# Nanobody substitutions against a Ligilactobacillus methyltransferase

The target is methylated-DNA--protein-cysteine methyltransferase from Ligilactobacillus, a type of enzyme that repairs alkylated DNA. The binder is a nanobody (VHH).

Target sequence: MNSTINTQIYYSPLGKLLLASNGQSLIGCWFEDQKYYAAGLCQTQMRDQQDHVLKQAALWLDQYFAGQNPGAGFVHLDPQVTEFRRSVLTALQQVLYGKVISYQDLAAQVKTPAVSSKYARSVAGAVAHNPLSIFIPCHRVVGSDGSLTGYAGGIERKKALLKLEQRKR

Starting nanobody: QVQLVESGGGLVQPGGSLRLSCAASRSLSSFLYVGWYRQAPGKERESVASHSVFGFILYADSVKGRFTISRDNAKNTVYLQMNSLKPEDTAVYYCTTVDLRTKVESWGQGTQVTVSS

This is the structural model for those sequences.
Amino acid sequence: MNSTINTQIYYSPLGKLLLASNGQSLIGCWFEDQKYYAAGLCQTQMRDQQDHVLKQAALWLDQYFAGQNPGAGFVHLDPQVTEFRRSVLTALQQVLYGKVISYQDLAAQVKTPAVSSKYARSVAGAVAHNPLSIFIPCHRVVGSDGSLTGYAGGIERKKALLKLEQRKR
Amino acid sequence: QVQLVESGGGLVQPGGSLRLSCAASRSLSSFLYVGWYRQAPGKERESVASHSVFGFILYADSVKGRFTISRDNAKNTVYLQMNSLKPEDTAVYYCTTVDLRTKVESWGQGTQVTVSS
């Protein structure tokens, strides 16, 4: 794997998204001004250059913002995160379009040994550091009472994404 | 290429109000979104508000509840109503658009807003 990271801005109805690819997989998708924007990327390795991964990601987003549910496996995702966070994000990928999951139920699906009282906090941290907004649906994680507890891209974007996914109902 | 002309900036005391206008040279329906950014001295430019063709409206947390973005499609004009202004709102405010088809981003020249006693 070479160390070059290709990037492209995708203009969505909810503002700009920075897409990042390592040439084989989508490794980043961040809203402008979101928390943890471009975390883990080395600026000197980034190039403003489209590749086949970024092209497919843009097509996926075109379908998504048109109110469709693009298929799993359409774009290969490879979040550059710790092993624990990867296990959380893998479980999160199973939350279906138009559905939500509580933090507690998400934690129950993660197959990693519990670490005392910090387990829920560690799961919430993994959700907040999701480097692949929308593609890995952290916007679908809610409080056990249904509250929209937070979102790295801001609560208004979370509301908008959830509302968009309800159109097909 | 679209032209964007901002107006309505000026000097205002804390707690006051201003209404910014942005006249576009084309129909607002031709844009994916229209919006406002601002840049204060010594700070990076930040998004303030946007209004998409699909009806999505976004505000920065720092202005939510005080600022309202709106549009008049007949006049091809976007507005930013700024109420309860604070010294922290002092900045050059830029109107921006993104073309719905080409995704080309366009910017106005900016209008100065100064909030001081």
């Amino acid at each position: 794997m070479n160390s070059t990271i290709n990037t492209q801005i995708y203009y969505s109805p909810l503002g700009k998204l920075l897409l990042a690819s390592n040439g084989q997989s989508l490794i980043g998708c961040w809203f402008e001004d979101q928390k943890y924007y471009a975390a883990g990327l080395c600026q000197t390795q980034m190039r403003d250059q489209q590749d086949h991964v970024l092209k497919q990601a843009a097509l996926w987003l075109d379908q998504y913002f048109a109110g469709q549910n693009p298929g799993a496996g359409f774009v290969h995702l490879d979040p550059q995160v710790t092993e624990f966070r990867r296990s959380v994000l893998t479980a999160l990928q199973q939350v279906l379009y138009g559905k939500v999951i509580s933090y507690q139920d998400l934690a129950a699906q993660v197959k990693t040994p519990a670490v005392s009282s910090k387990y829920a906090r560690s799961v919430a941290g993994a959700v907040a550091h999701n480097p692949l907004s929308i593609f890995i649906p952290c916007h679908r994680v809610v409080g056990s009472d249904g509250s929209l507890t937070g979102y790295a891209g801001g609560i208004e974007r979370k509301k908008a994404l959830l509302k968009l996914e309800q159109r097909k109902r | 290429q679209v032209q964007l002309v901002e107006s309505g900036g000026g000097l205002v005391q804390p707690g006051g109000s201003l209404r910014l206008s942005c006249a576009a040279s084309r129909s607002l329906s031709s844009f994916l979104y229209v919006g406002w950014y601002r840049q204060a001295p010594g700070k990076e430019r930040e998004s303030v508000a946007s209004h998409s063709v699909f009806g999505f409206i976004l505000y920065a947390d720092s202005v939510k509840g005080r600022f309202t973005i709106s549009r008049d499609n007949a006049k091809n004009t976007v507005y930013l109503q700024m109420n309860s202004l604070k010294p922290e709102d002092t900045a050059v405010y830029y109107c921006t658009t993104v073309d719905l088809r080409t995704k080309v981003e366009s910017w106005g020249q900016g209008t100065q807003v100064t909030v001081s006693s």

The site on the target comprises strand residues Tyr11, Ser12 and Lys16, loop residues Pro13, Leu14, Gly15 and Glu32, and helix residues Glu156, Arg157 and Ala160. Numbering runs sequentially along each chain and follows no antibody scheme.

Nothing here was measured: all structures and effects on binding are computed predictions. Each mutant is built on the incumbent, the best design so far, and compared with it.

## V98M and K103M

What happens when Val98 and Lys103 in the nanobody's CDR3 both become methionine?

The pair is predicted to impair binding severely, so the starting design stays. Both original residues rest against the target's Tyr11, and the mutant cannot be placed reliably. Methionine is longer than valine and lacks lysine's charge, but either substitution could be responsible.

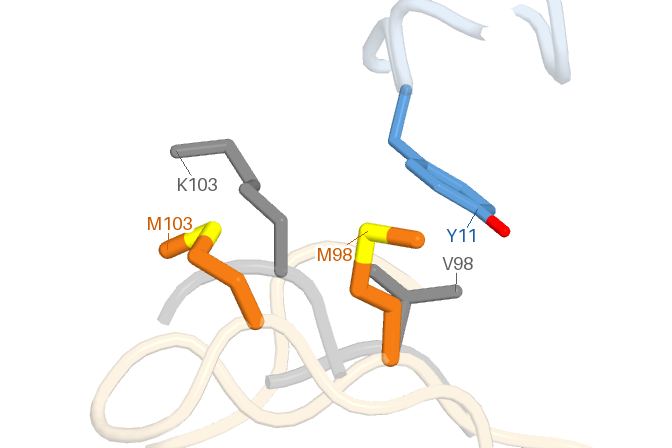
V98M and K103M are overlaid on the incumbent's pose near Tyr11, with old side chains gray, new ones orange and target residues blue. Each close-up shows one of several predicted models, with close polar atoms joined by dashes; the text follows the consensus of the predictions, so the two can differ.

## F54Y and L58I

How does CDR2 respond to tyrosine at 54 and isoleucine at 58?

Together they are expected to enhance affinity, and this mutant becomes the incumbent. Tyr54 lies against the target's Pro13 as Phe54 did, while Ile58 keeps leucine's contacts with Leu14, Glu156 and Arg157. Aromatic rings pair well with proline, as aliphatic side chains do with leucine. With their partners unchanged, the gain has no obvious source, and neither substitution can claim it alone.

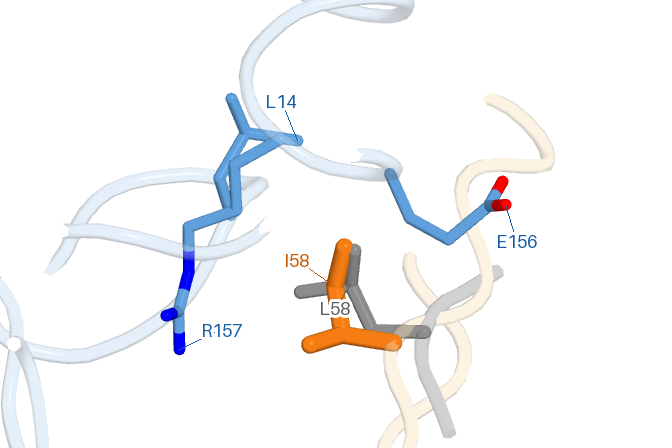
L58I is shown with the target's Leu14, Glu156 and Arg157.

## L32Y and Y54F

What if Leu32 in CDR1 becomes tyrosine while position 54 returns to phenylalanine?

The result is computed to be highly unfavorable. In the incumbent, Leu32 nestles against the target's Tyr11, Ser12 and Pro13, and Tyr54 also meets Pro13. The mutant has no dependable binding geometry. Since the starting design accommodates Phe54, the bulky Tyr32 is the likelier cause, though it is not tested alone.

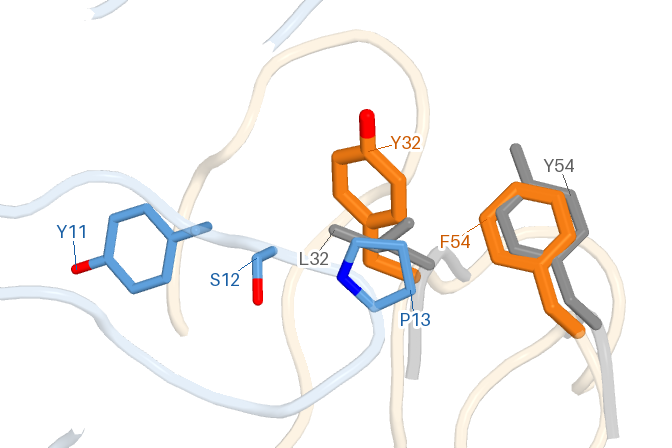
L32Y and Y54F appear beside the target's Tyr11, Ser12 and Pro13.

## Y33S

What does serine do in place of Tyr33 in CDR1?

It is expected to reduce affinity. Tyr33 covers the target's Gly15, whereas serine makes no lasting contact, and the nanobody's Glu105 also loses a hydrogen bond to Tyr11. Glycine leaves the backbone exposed for a flat ring to lie on, and serine is probably too short to reach it.

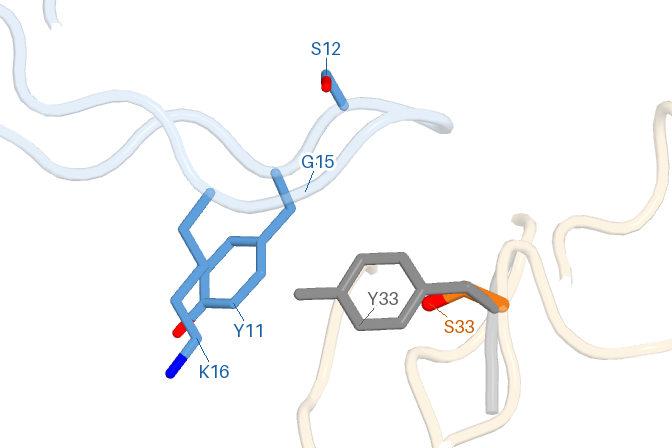
Y33S is shown with the target's Tyr11, Ser12, Gly15 and Lys16.

## L32I and S52Q

How does isoleucine at 32 fare alongside glutamine at 52 in CDR2?

This combination is expected to hurt badly. The nanobody's Leu32 and Ser52 both touch the target's Pro13, and with both replaced, no credible complex emerges. Isoleucine branches closer to the backbone than leucine, and glutamine needs more room than serine, so either might spoil the fit.

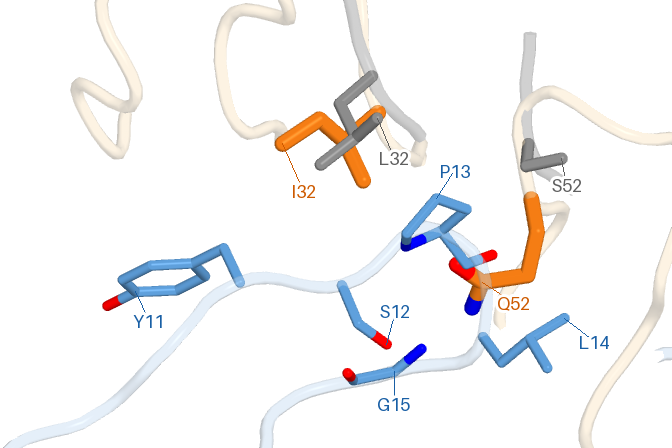
L32I and S52Q are drawn with the target segment from Tyr11 to Gly15.

## L32Y and I58R

What comes of pairing tyrosine at 32 with arginine at 58?

A steep drop in affinity is expected. Leu32 serves the target's Tyr11 to Pro13 stretch and Ile58 serves Leu14, Glu156 and Arg157, but the mutant's placement is too uncertain to assign new contacts. Arginine could attract Glu156, yet it could also repel Arg157. Tyr32 has already appeared in a poor mutant, so the arginine cannot be judged separately.

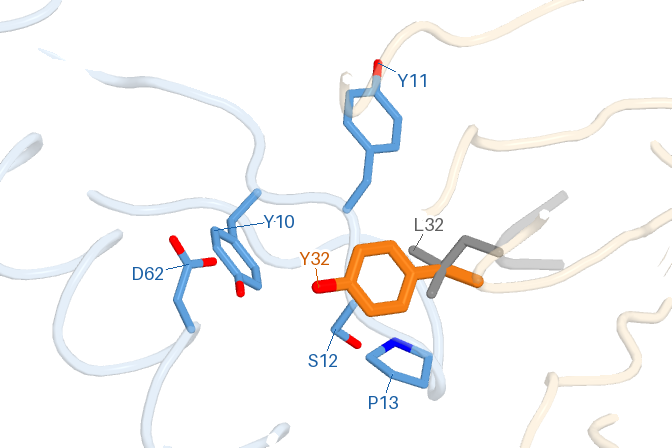
L32Y is shown near the target's Tyr10, Tyr11, Ser12, Pro13 and Asp62.

## L32V

What is the effect of valine at 32 on its own?

Valine is predicted to impair binding sharply. It still touches the target's Pro13 but gives up leucine's contacts with Tyr11 and Ser12. Being hydrophobic is apparently not enough here: leucine's length and shape seem to let it span the whole patch.

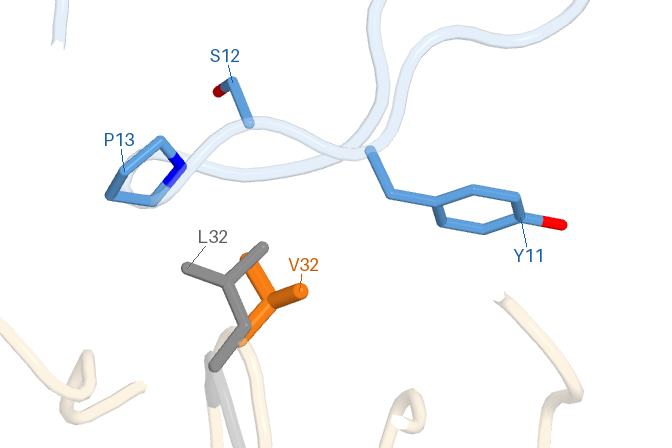
L32V appears with the target's Tyr11, Ser12 and Pro13.

## V34M and S52F

What happens with methionine at 34 in CDR1 and phenylalanine at 52?

The computed effect is strongly unfavorable. The nanobody's Val34 has no regular partner on the target, while Ser52 sits against Pro13. The mutant finds no convincing pose. As with glutamine, a larger residue at 52 may crowd the target's loop, although Met34 could instead disturb the nanobody's own packing.

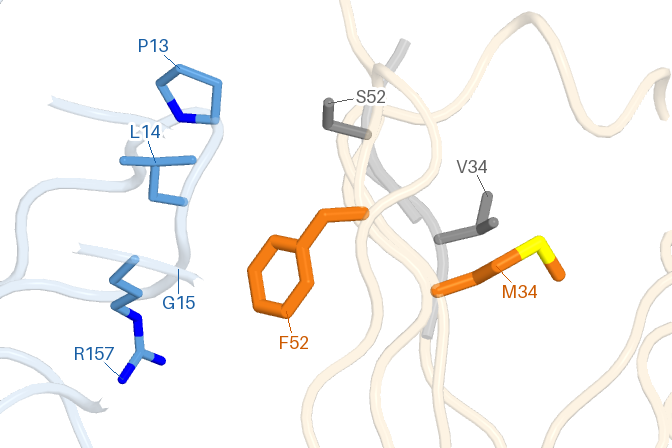
V34M and S52F are shown with the target's Pro13, Leu14, Gly15 and Arg157.

## L32E and F56P

How does the nanobody take glutamate at 32 with proline at 56 in CDR2?

These substitutions are expected to reduce affinity. The new glutamate loses leucine's hold on the target's Tyr11, Ser12 and Pro13, while Pro56 keeps phenylalanine's contacts with Leu14 and Ala160. The nanobody also shifts: its Ser52 leaves Pro13 and its Ile58 leaves Glu156, while its Tyr37 gains a hydrogen bond to Lys16 and its Leu100 meets Ser12 and Pro13. That rearrangement may partly compensate, which could be why the predicted loss is smaller than with L32V.

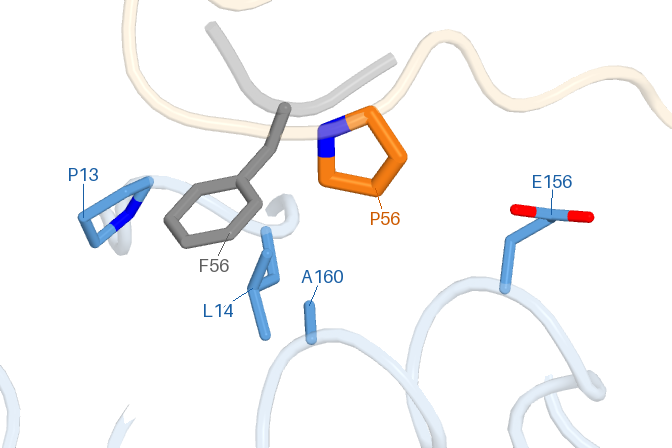
F56P is drawn with the target's Pro13, Leu14, Glu156 and Ala160.

## V98Y and E105D

What if CDR3 carries tyrosine at 98 and aspartate at 105?

Binding is predicted to be greatly impaired. The nanobody's Val98 and Glu105 both lean on the target's Tyr11, and Glu105 adds a hydrogen bond to it and a salt bridge to Lys16. No trustworthy arrangement is found for the mutant. Tyrosine may be too bulky, or aspartate too short to serve both partners.

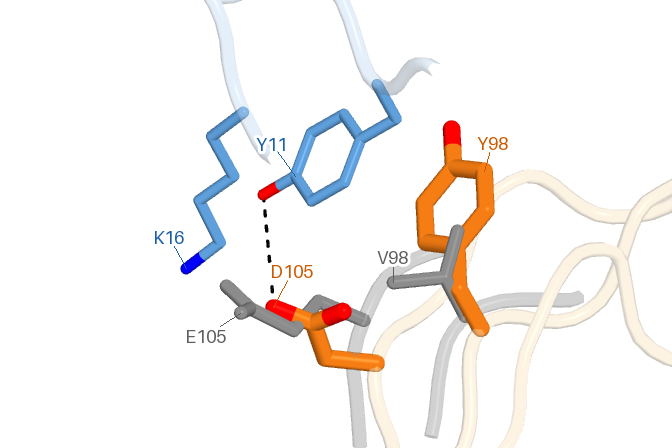
V98Y and E105D appear next to the target's Tyr11 and Lys16.

## F56L and K103S

What do leucine at 56 and serine at 103 do together?

They are expected to hurt considerably. The incumbent's Phe56 touches the target's Leu14 and Ala160, and its Lys103 lies along Tyr11, but the mutant does not dock convincingly. Serine lacks the hydrocarbon stem that lysine can lay against a ring. That is a plausible cost, though it cannot be separated from the effect of Leu56.

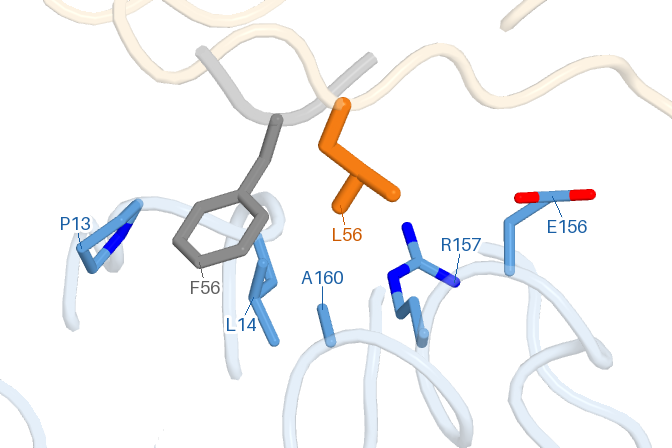
F56L is shown with the target's Pro13, Leu14, Glu156, Arg157 and Ala160.

## E105N

How does asparagine compare with glutamate at 105?

It is computed to be far less favorable. The salt bridge to the target's Lys16 gives way to a hydrogen bond, and both the packing and the hydrogen bond with Tyr11 disappear. The nanobody's framework Tyr37 also stops packing against the target's Glu32. Asparagine is shorter and neutral, so reach and charge may both matter.

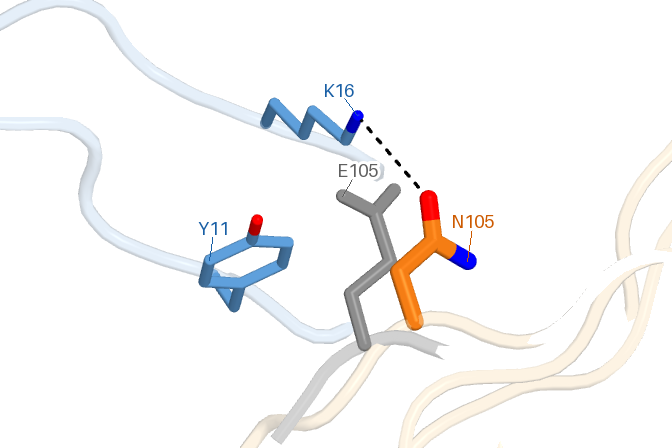
E105N is drawn with the target's Tyr11 and Lys16.

## Y54A

What follows from replacing the nanobody's Tyr54 with alanine?

The prediction is that this impairs binding. Alanine does not maintain the contact with the target's Pro13, and the nanobody's Glu105 no longer packs against Tyr11. A ring at 54 probably helps seat the nanobody, with effects reaching across the interface.

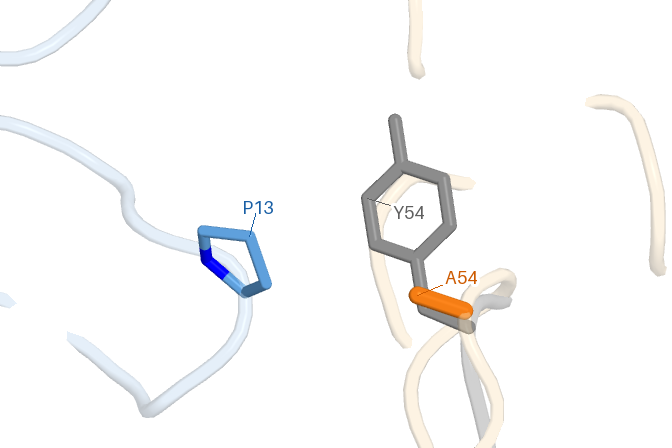
Y54A appears beside the target's Pro13.

## F56D

What does aspartate do in place of the nanobody's Phe56?

It is predicted to improve binding, and the mutant takes over as incumbent. Asp56 keeps the contact with the target's Leu14 and loses the one with Ala160, which does not explain the gain. A negative charge might suit the neighborhood of Arg157, but no salt bridge to it is seen.

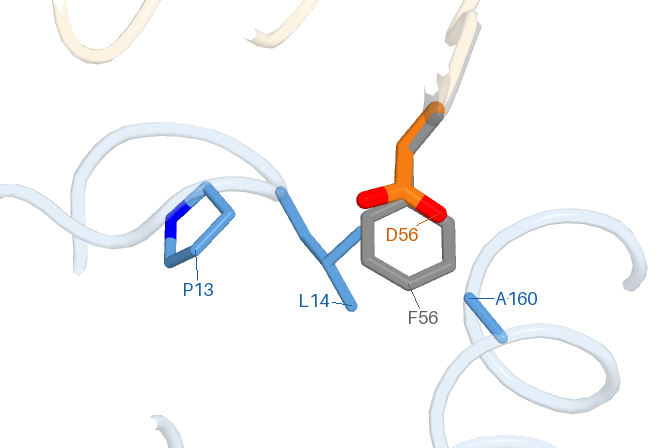
F56D is shown with the target's Pro13, Leu14 and Ala160.

## Y33R and Y54G

How do arginine at 33 and glycine at 54 affect the nanobody?

They are expected to reduce affinity drastically. In the incumbent, Tyr33 lies over the target's Ser12 and Gly15, and Tyr54 over Pro13. Without these rings the binding geometry is unresolved. This agrees with Y33S and Y54A, although the share of each substitution is unknown.

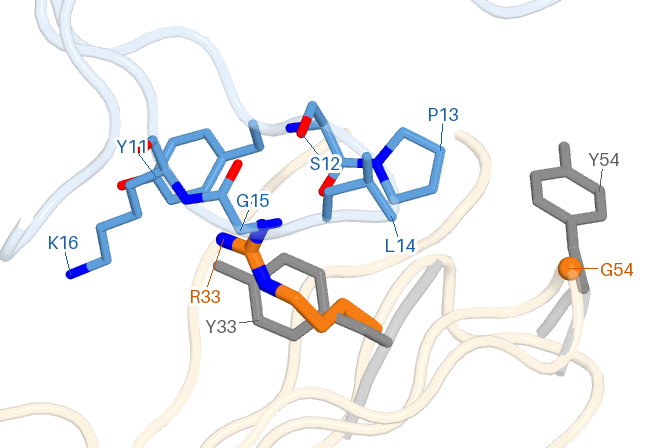
Y33R and Y54G are overlaid on the incumbent's pose along the target's Tyr11 to Lys16.

## What the target wants from a binder

The best design carries F54Y, L58I and F56D. It is predicted to bind far better than the starting nanobody, and its interface is modelled with moderate confidence.

Final nanobody: QVQLVESGGGLVQPGGSLRLSCAASRSLSSFLYVGWYRQAPGKERESVASHSVYGDIIYADSVKGRFTISRDNAKNTVYLQMNSLKPEDTAVYYCTTVDLRTKVESWGQGTQVTVSS

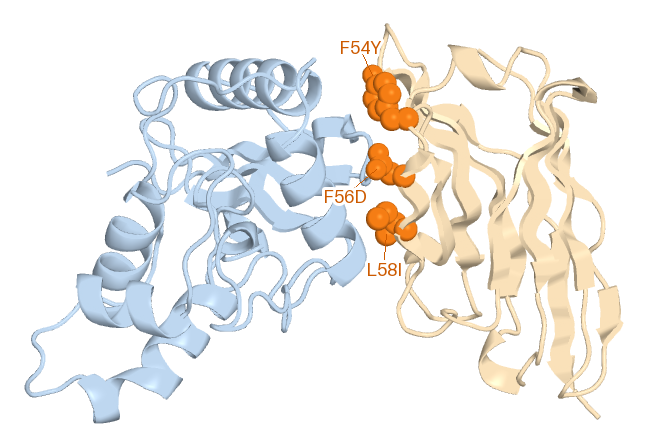
The final complex shows the target in pale blue and the nanobody in pale orange, with side chains that differ from the start as orange spheres.

The predictions favor a close fit around the target's Tyr11 to Lys16. On the nanobody, that means leucine at 32 spanning Tyr11 to Pro13, aromatic rings at 33 and 54, and glutamate at 105 reaching both Tyr11 and Lys16. Toward Leu14 and the helix, they favor aspartate over phenylalanine at 56 and support an aliphatic residue at 58.

The nanobody's Ser52, Val98 and Lys103 look worth keeping, though they are only replaced in double mutants. Its framework Tyr37 hydrogen-bonds to the target's Glu32 and its Lys64 forms a salt bridge with Glu156, but neither is varied.

The clearest things to avoid, according to the predictions, are shortening Leu32, removing the ring at 33 or 54, and trading Glu105 for a shorter, neutral side chain. Added bulk at 32, 52 or 98 also looks risky, on less direct evidence.